The target is an IS1 family transposase from Mesorhizobium sp., possibly a single domain of it: MTIPLDLSDADLTFACPYCAHPLVKRGSWFKVVSRYRCEKCQSEVRIGYPDKLKLFDHYKRQNGQRPR

The starting binder is a nanobody, numbered sequentially along its chain: QVQLVESGGGLVQAGGSLRLSCAVSGRISENHALGWFRQAPGKEREFVATINWLGTVTLYADSVKGRFTISRDTAKNMVFLQMNSLKIEDTALYYCAVLDARFIVFGDYLGAVDYWGQGTQVTVSS

All structures and binding outcomes here are predictions, and none has been measured.

Problem: Is binding impaired by F103W/A112F?

Solution: Yes, it is predicted to be weaker. In the starting design, our template, Phe103 of CDR3 packs against the target's Phe14, Asp51, Lys54 and Leu55, while Ala112 only grazes target His58. Both substitutions add bulk, and the candidate cannot be placed reliably. Crowding is plausible, though either position could be responsible.

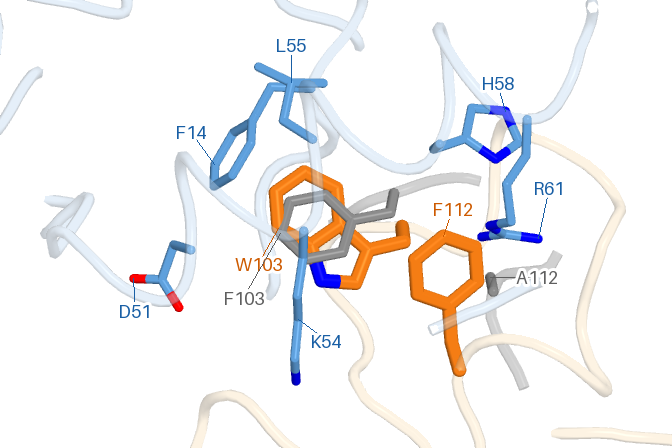
F103W/A112F near target Phe14, Asp51, Lys54, Leu55 and His58, with old side chains gray, new ones orange and target residues blue. Each close-up shows one of several predicted models, with close polar atoms joined by dashes; the text counts only contacts that most of the models share.

Problem: Is F103E a neutral change as far as binding goes?

Solution: No, it is predicted to be very detrimental, and no dependable pose emerges. Glutamate might pair with target Lys54, but it also brings a negative charge toward Asp51 and the nonpolar Phe14 and Leu55. Losing the phenyl ring's packing probably adds to the cost.

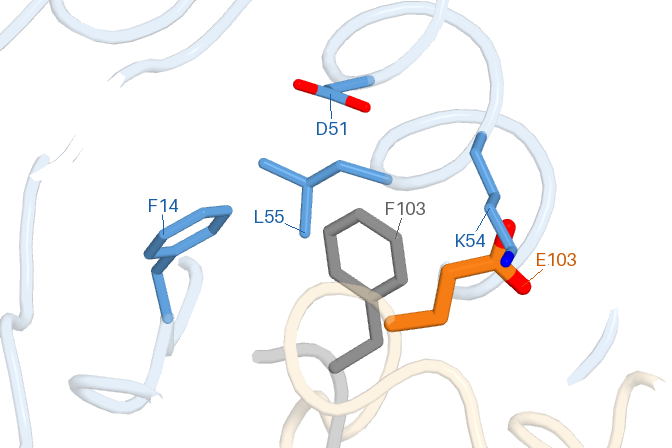
F103E laid onto the template's pose, beside target Phe14, Asp51, Lys54 and Leu55.

Problem: What is the binding consequence of F103L/D114A?

Solution: Greatly reduced binding is predicted, with the pose left uncertain. Leucine keeps position 103 hydrophobic but lacks a flat aromatic face. Alanine removes the salt bridge from Asp114, also in CDR3, to target Lys54. Either loss could matter.

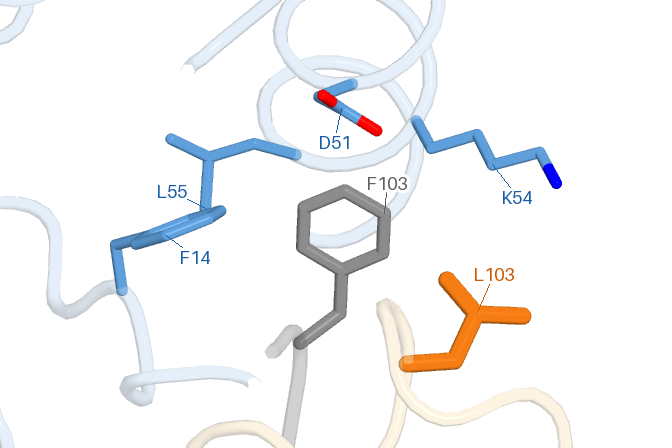
F103L beside target Phe14, Asp51, Lys54 and Leu55.

Problem: Does V57N/D114N give better affinity than the template has?

Solution: No, predicted affinity is poorer, and the template stands. Val57 in CDR2 rests against target Cys19, a contact likely to suit a nonpolar side chain better than an amide. Asn114 keeps aspartate's shape without the charge that attracts target Lys54. No trustworthy pose shows which matters more.

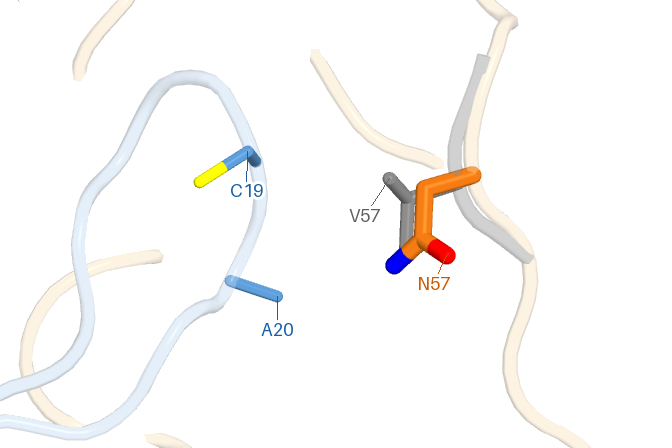
V57N laid onto the template's pose, next to target Cys19 and Ala20.

Problem: Does N52L/G111S impair binding?

Solution: Not at all; predicted binding is enhanced, and this candidate becomes the template. In CDR2, Asn52 hydrogen-bonds to the backbone of target Tyr18, whereas Leu52 packs against Tyr18, Cys19 and Ala20. The binder's Leu54 now reaches Tyr18 too. In CDR3, Gly111's backbone hydrogen bond to target His58 gives way to a light touch from serine. Hydrophobic cover over the Tyr18 loop may explain the gain, although the substitutions are not tested separately.

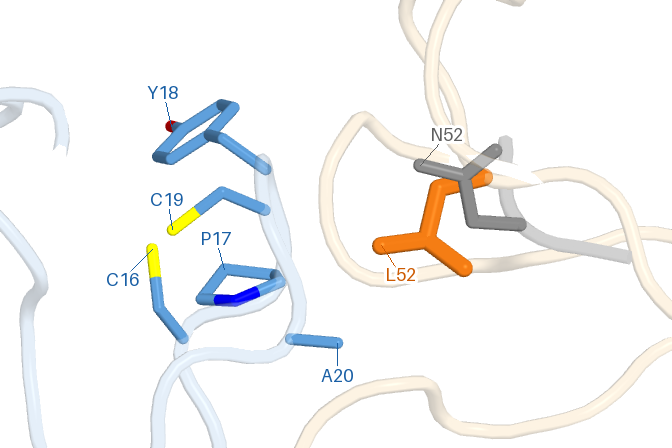
N52L at the target loop around Tyr18, Cys19 and Ala20.

Problem: Is V105S neutral for binding?

Solution: No, it is predicted to be beneficial, and it joins the template. Val105 in CDR3 only brushes target Thr13, and serine brushes Thr13, Phe14, Ala15 and Pro22. Such faint contacts do not explain the gain, though a small polar residue may sit more easily at this edge.

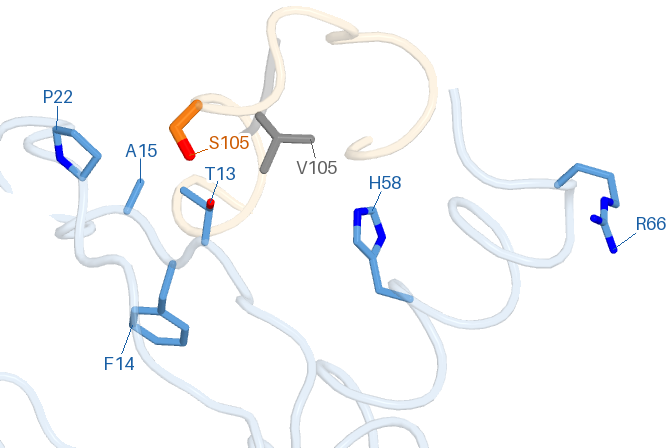
V105S near target Thr13, Phe14, Ala15 and Pro22.

Problem: What does N31H/S111Q mean for binding?

Solution: Predicted binding is essentially unaltered, so neither substitution is kept. In CDR1, histidine turns Asn31's glancing contact with target Pro17 into real packing. But Ser111, which in this template hydrogen-bonds to target Gln62, becomes a glutamine that merely skims His58 and Gln62. The binder's Asp100 also stops packing against target Lys54. Gains and losses may cancel.

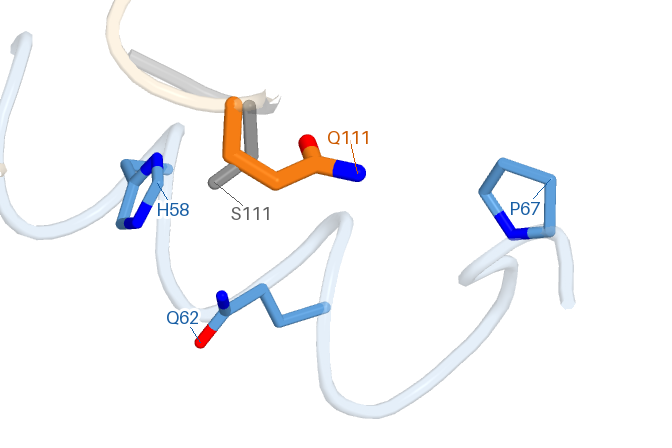
S111Q beside target His58 and Gln62.

Problem: Does L54F/R102I improve on the template's affinity?

Solution: No, predicted affinity is far poorer, and the model finds no convincing pose. Arg102 in CDR3 packs against target Phe14, Pro17 and Asp51, forms a salt bridge with Asp51, and shares a backbone hydrogen bond with Ala15. Isoleucine cannot supply that salt bridge. This is a likely cause, but enlarging the binder's Leu54 against target Tyr18 could also hurt.

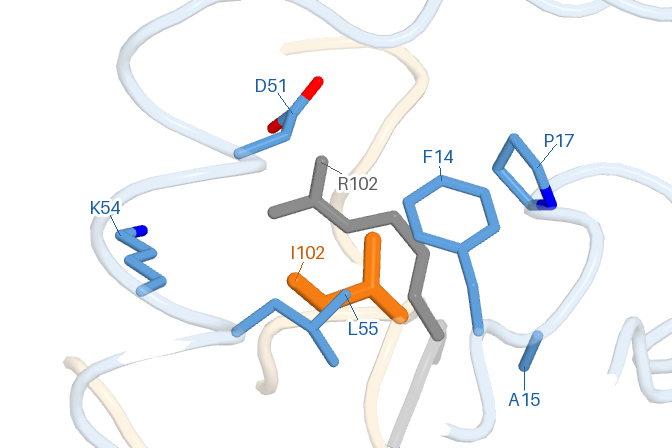
R102I among target Phe14, Ala15, Pro17 and Asp51.

Problem: Is binding impaired by N31V/D100Y?

Solution: Yes, severely, according to the prediction, which settles on no clear pose. Asp100 in CDR3 lies against target Lys54 and forms a salt bridge with it, and tyrosine is both uncharged and much larger. Asn31 has only marginal contact with target Pro17, making position 100 the likelier cause, though the pair cannot prove it.

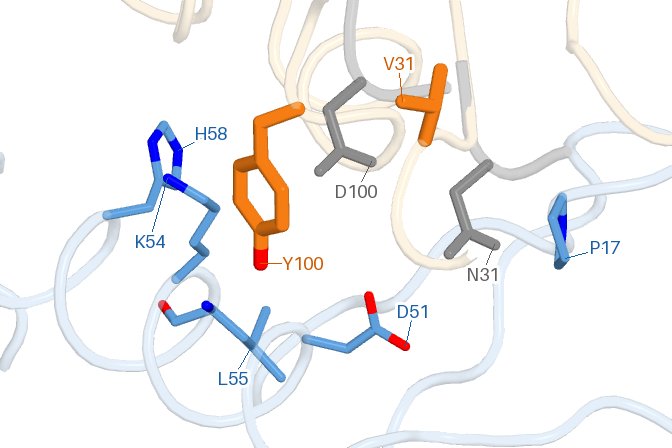
N31V/D100Y near target Pro17, Asp51 and Lys54.

Problem: Is D100G a neutral change for binding?

Solution: No, it is predicted to be highly detrimental, and the pose becomes unreliable. This time position 100 changes alone. Glycine cannot crowd anything, so the probable causes are the lost pairing with target Lys54 and perhaps a floppier CDR3.

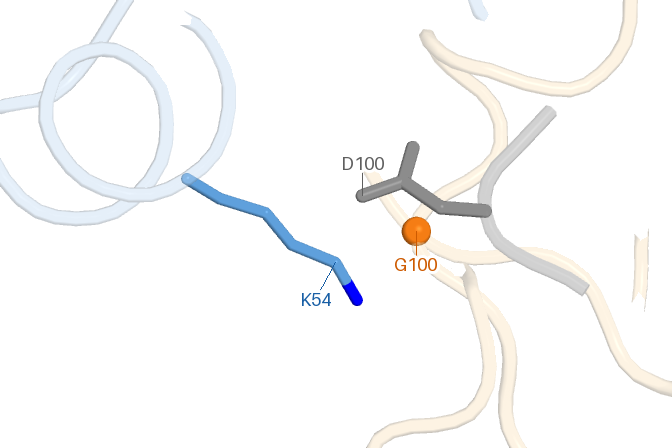
D100G opposite target Lys54.

Problem: What is the binding consequence of L52Y/S111D?

Solution: Predicted binding is sharply reduced. Tyr52 still packs against target Tyr18 and Ala20, but trades leucine's contact with Cys19 for one with Pro17. Asp111 loses serine's hydrogen bond to target Gln62 and barely reaches His58 and Arg61. The binder's Arg102 is no longer close to the like-charged target Lys54, but any relief is evidently insufficient. The contacts do not fully account for so large a drop.

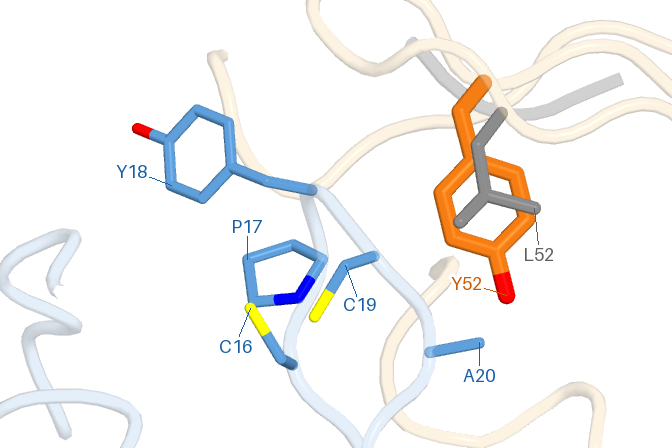
L52Y against target Pro17, Tyr18, Cys19 and Ala20.

Problem: Does F106E/S111G give better affinity than the template has?

Solution: Yes, predicted affinity is better, and this becomes the template. Phe106 in CDR3 packs against target His58 and Tyr59, whereas glutamate makes no lasting contact. Returning position 111 to glycine gives up the hydrogen bond to target Gln62, leaving a slight touch on His58. Both positions lose interactions, so the contacts leave the improvement unexplained.

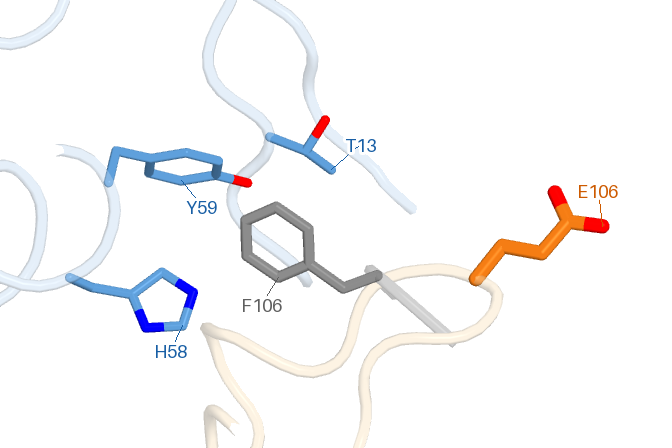
F106E near target Thr13, His58 and Tyr59.

Problem: Does N31D impair binding?

Solution: Yes, the predicted impairment is large. Asn31 only grazes target Pro17, but aspartate puts a negative charge close to target Asp51, and the binder's Ala101 loses its packing against Pro17. Since the two side chains are nearly the same shape, repulsion is the likely explanation.

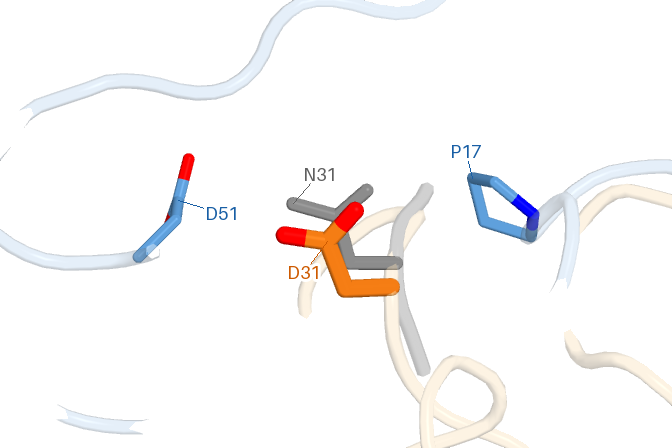
N31D near target Pro17 and Asp51.

Problem: Is R102H/D114N neutral as far as binding goes?

Solution: No, it is predicted to be strongly detrimental. His102 keeps the packing against target Phe14 and Pro17 and the backbone hydrogen bond with Ala15, but loses Asp51. Asn114 no longer engages target Lys54. With much of the packing preserved, the lost salt bridges look responsible, in unknown shares.

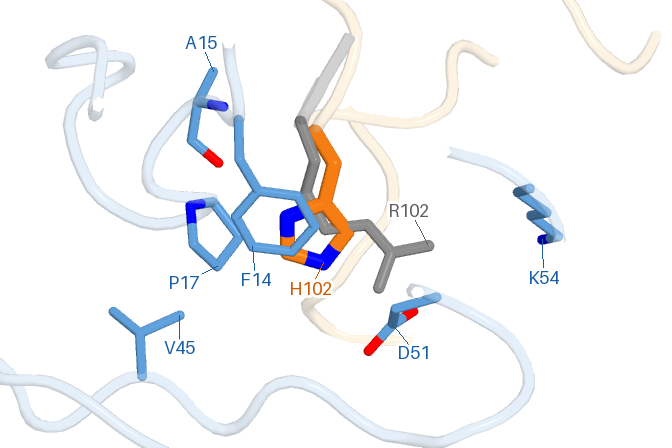
R102H beside target Phe14, Ala15, Pro17, Asp51 and Lys54.

Problem: What does S29D/G111S mean for binding?

Solution: Enhanced binding is predicted, and both substitutions enter the template. Position 29 in CDR1 has no persistent target contact as either serine or aspartate. Ser111 replaces glycine's faint touch on target His58 with the hydrogen bond to Gln62. That bond may help, but an earlier candidate improves while losing it, and Asp29 could act indirectly.

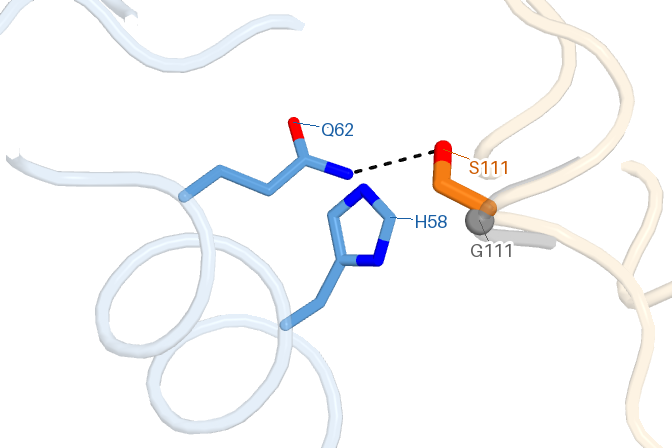
G111S beside target His58 and Gln62.

Problem: Does F103G/S111G improve on the template's affinity?

Solution: No, predicted affinity is much poorer, with no credible pose. Phe103 now packs against Lys54, Leu55 and His58 on the target's helix, and glycine removes that side chain entirely. The hydrogen bond from Ser111 to target Gln62 goes too. Earlier templates manage with Gly111, which points to the missing ring.

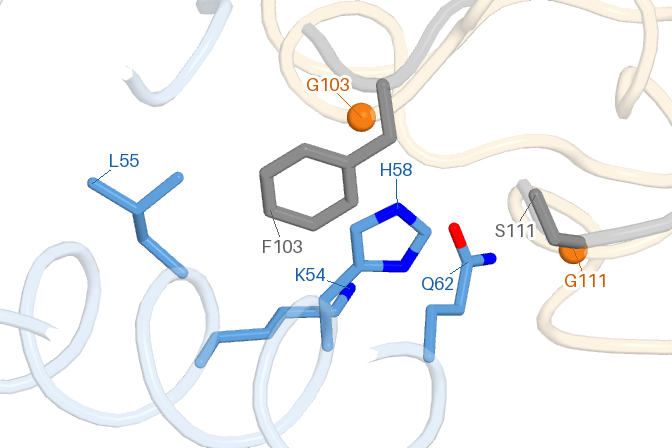
F103G/S111G laid onto the template's pose, by target Lys54, Leu55, His58 and Gln62.

Problem: Is binding impaired by D100A/D108R?

Solution: Yes, predicted binding falls steeply, and the candidate cannot be positioned with confidence. Alanine removes Asp100's salt bridge to target Lys54. Arginine reverses the charge of CDR3's Asp108, which only skims target Gln62. The earlier glycine result suggests that losing Asp100 could be enough, though Arg108 may contribute.

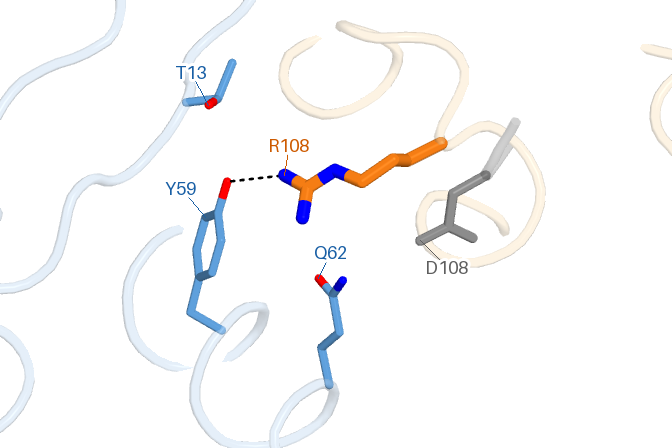
D108R near target Thr13, Tyr59 and Gln62.

Problem: Is D100M a neutral change for binding?

Solution: No, it is predicted to be very harmful, again without a reliable pose. Methionine could in principle lie along the hydrocarbon part of target Lys54, but it cannot pair with the charged tip. Small and large uncharged replacements all fare badly here, suggesting that the carboxylate is what counts.

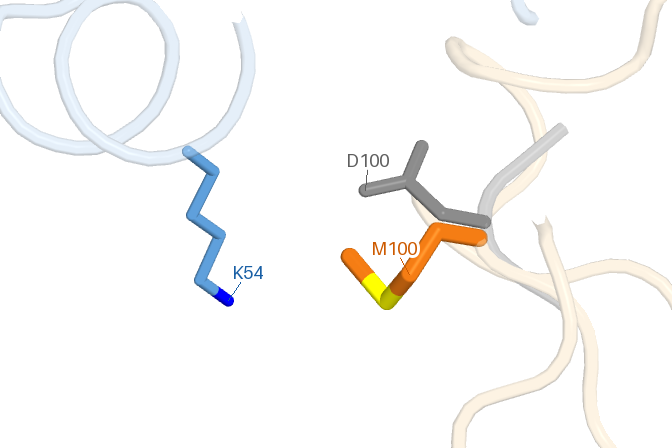
D100M opposite target Lys54.

Problem: What is the binding consequence of L59Q/F103S?

Solution: Greatly reduced binding is predicted, and the pose is unresolved. Leu59 in CDR2 has only a fleeting contact with target Ala20. Serine is too small and polar to reproduce Phe103's packing against target Lys54, Leu55 and His58, so it is the stronger suspect, although Gln59 is not tested alone.

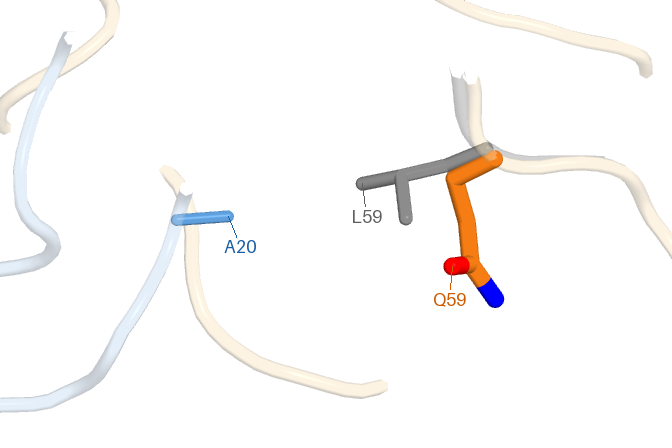
L59Q laid onto the template's pose, near target Ala20.

The best design is the template left by S29D/G111S, which carries S29D/N52L/V105S/F106E/G111S relative to the start. It is predicted to bind far better than the starting nanobody, with moderate confidence in its modelled interface.

Final sequence: QVQLVESGGGLVQAGGSLRLSCAVSGRIDENHALGWFRQAPGKEREFVATILWLGTVTLYADSVKGRFTISRDTAKNMVFLQMNSLKIEDTALYYCAVLDARFISEGDYLSAVDYWGQGTQVTVSS

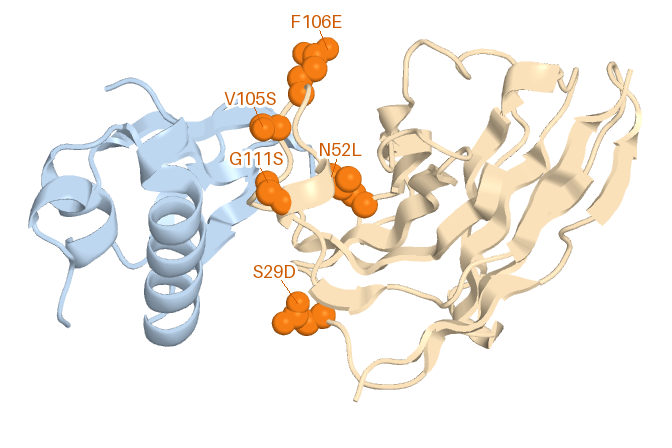
The final complex, with the target pale blue, the binder pale orange and side chains that differ from the start as orange spheres.

Against this target, the predictions favor a CDR3 that matches the charges on the helix. The binder's Asp100 and Asp114 pair with target Lys54, and Arg102 pairs with Asp51 while lying against Phe14 and Pro17. The evidence is firmest for Asp100, since the other two change only alongside further substitutions. Position 103 favors phenylalanine against target Lys54, Leu55 and His58; every candidate replacing it does worse.

The target loop from Pro17 to Ala20 appears to want nonpolar cover, supplied by the binder's Leu52, Leu54, Val57 and Ala101, with Glu30 also resting on Tyr18. At the edges, the predictions favor serine at 105 and accept glutamate at 106 and aspartate at 29. Position 111 accepts glycine or serine, the latter able to hydrogen-bond to target Gln62.

The predictions argue against removing the salt bridges, replacing Phe103, or placing a negative charge at binder position 31, near target Asp51. Aromatics at 52, 54 or 112 also deserve caution, although each appears only in a double substitution.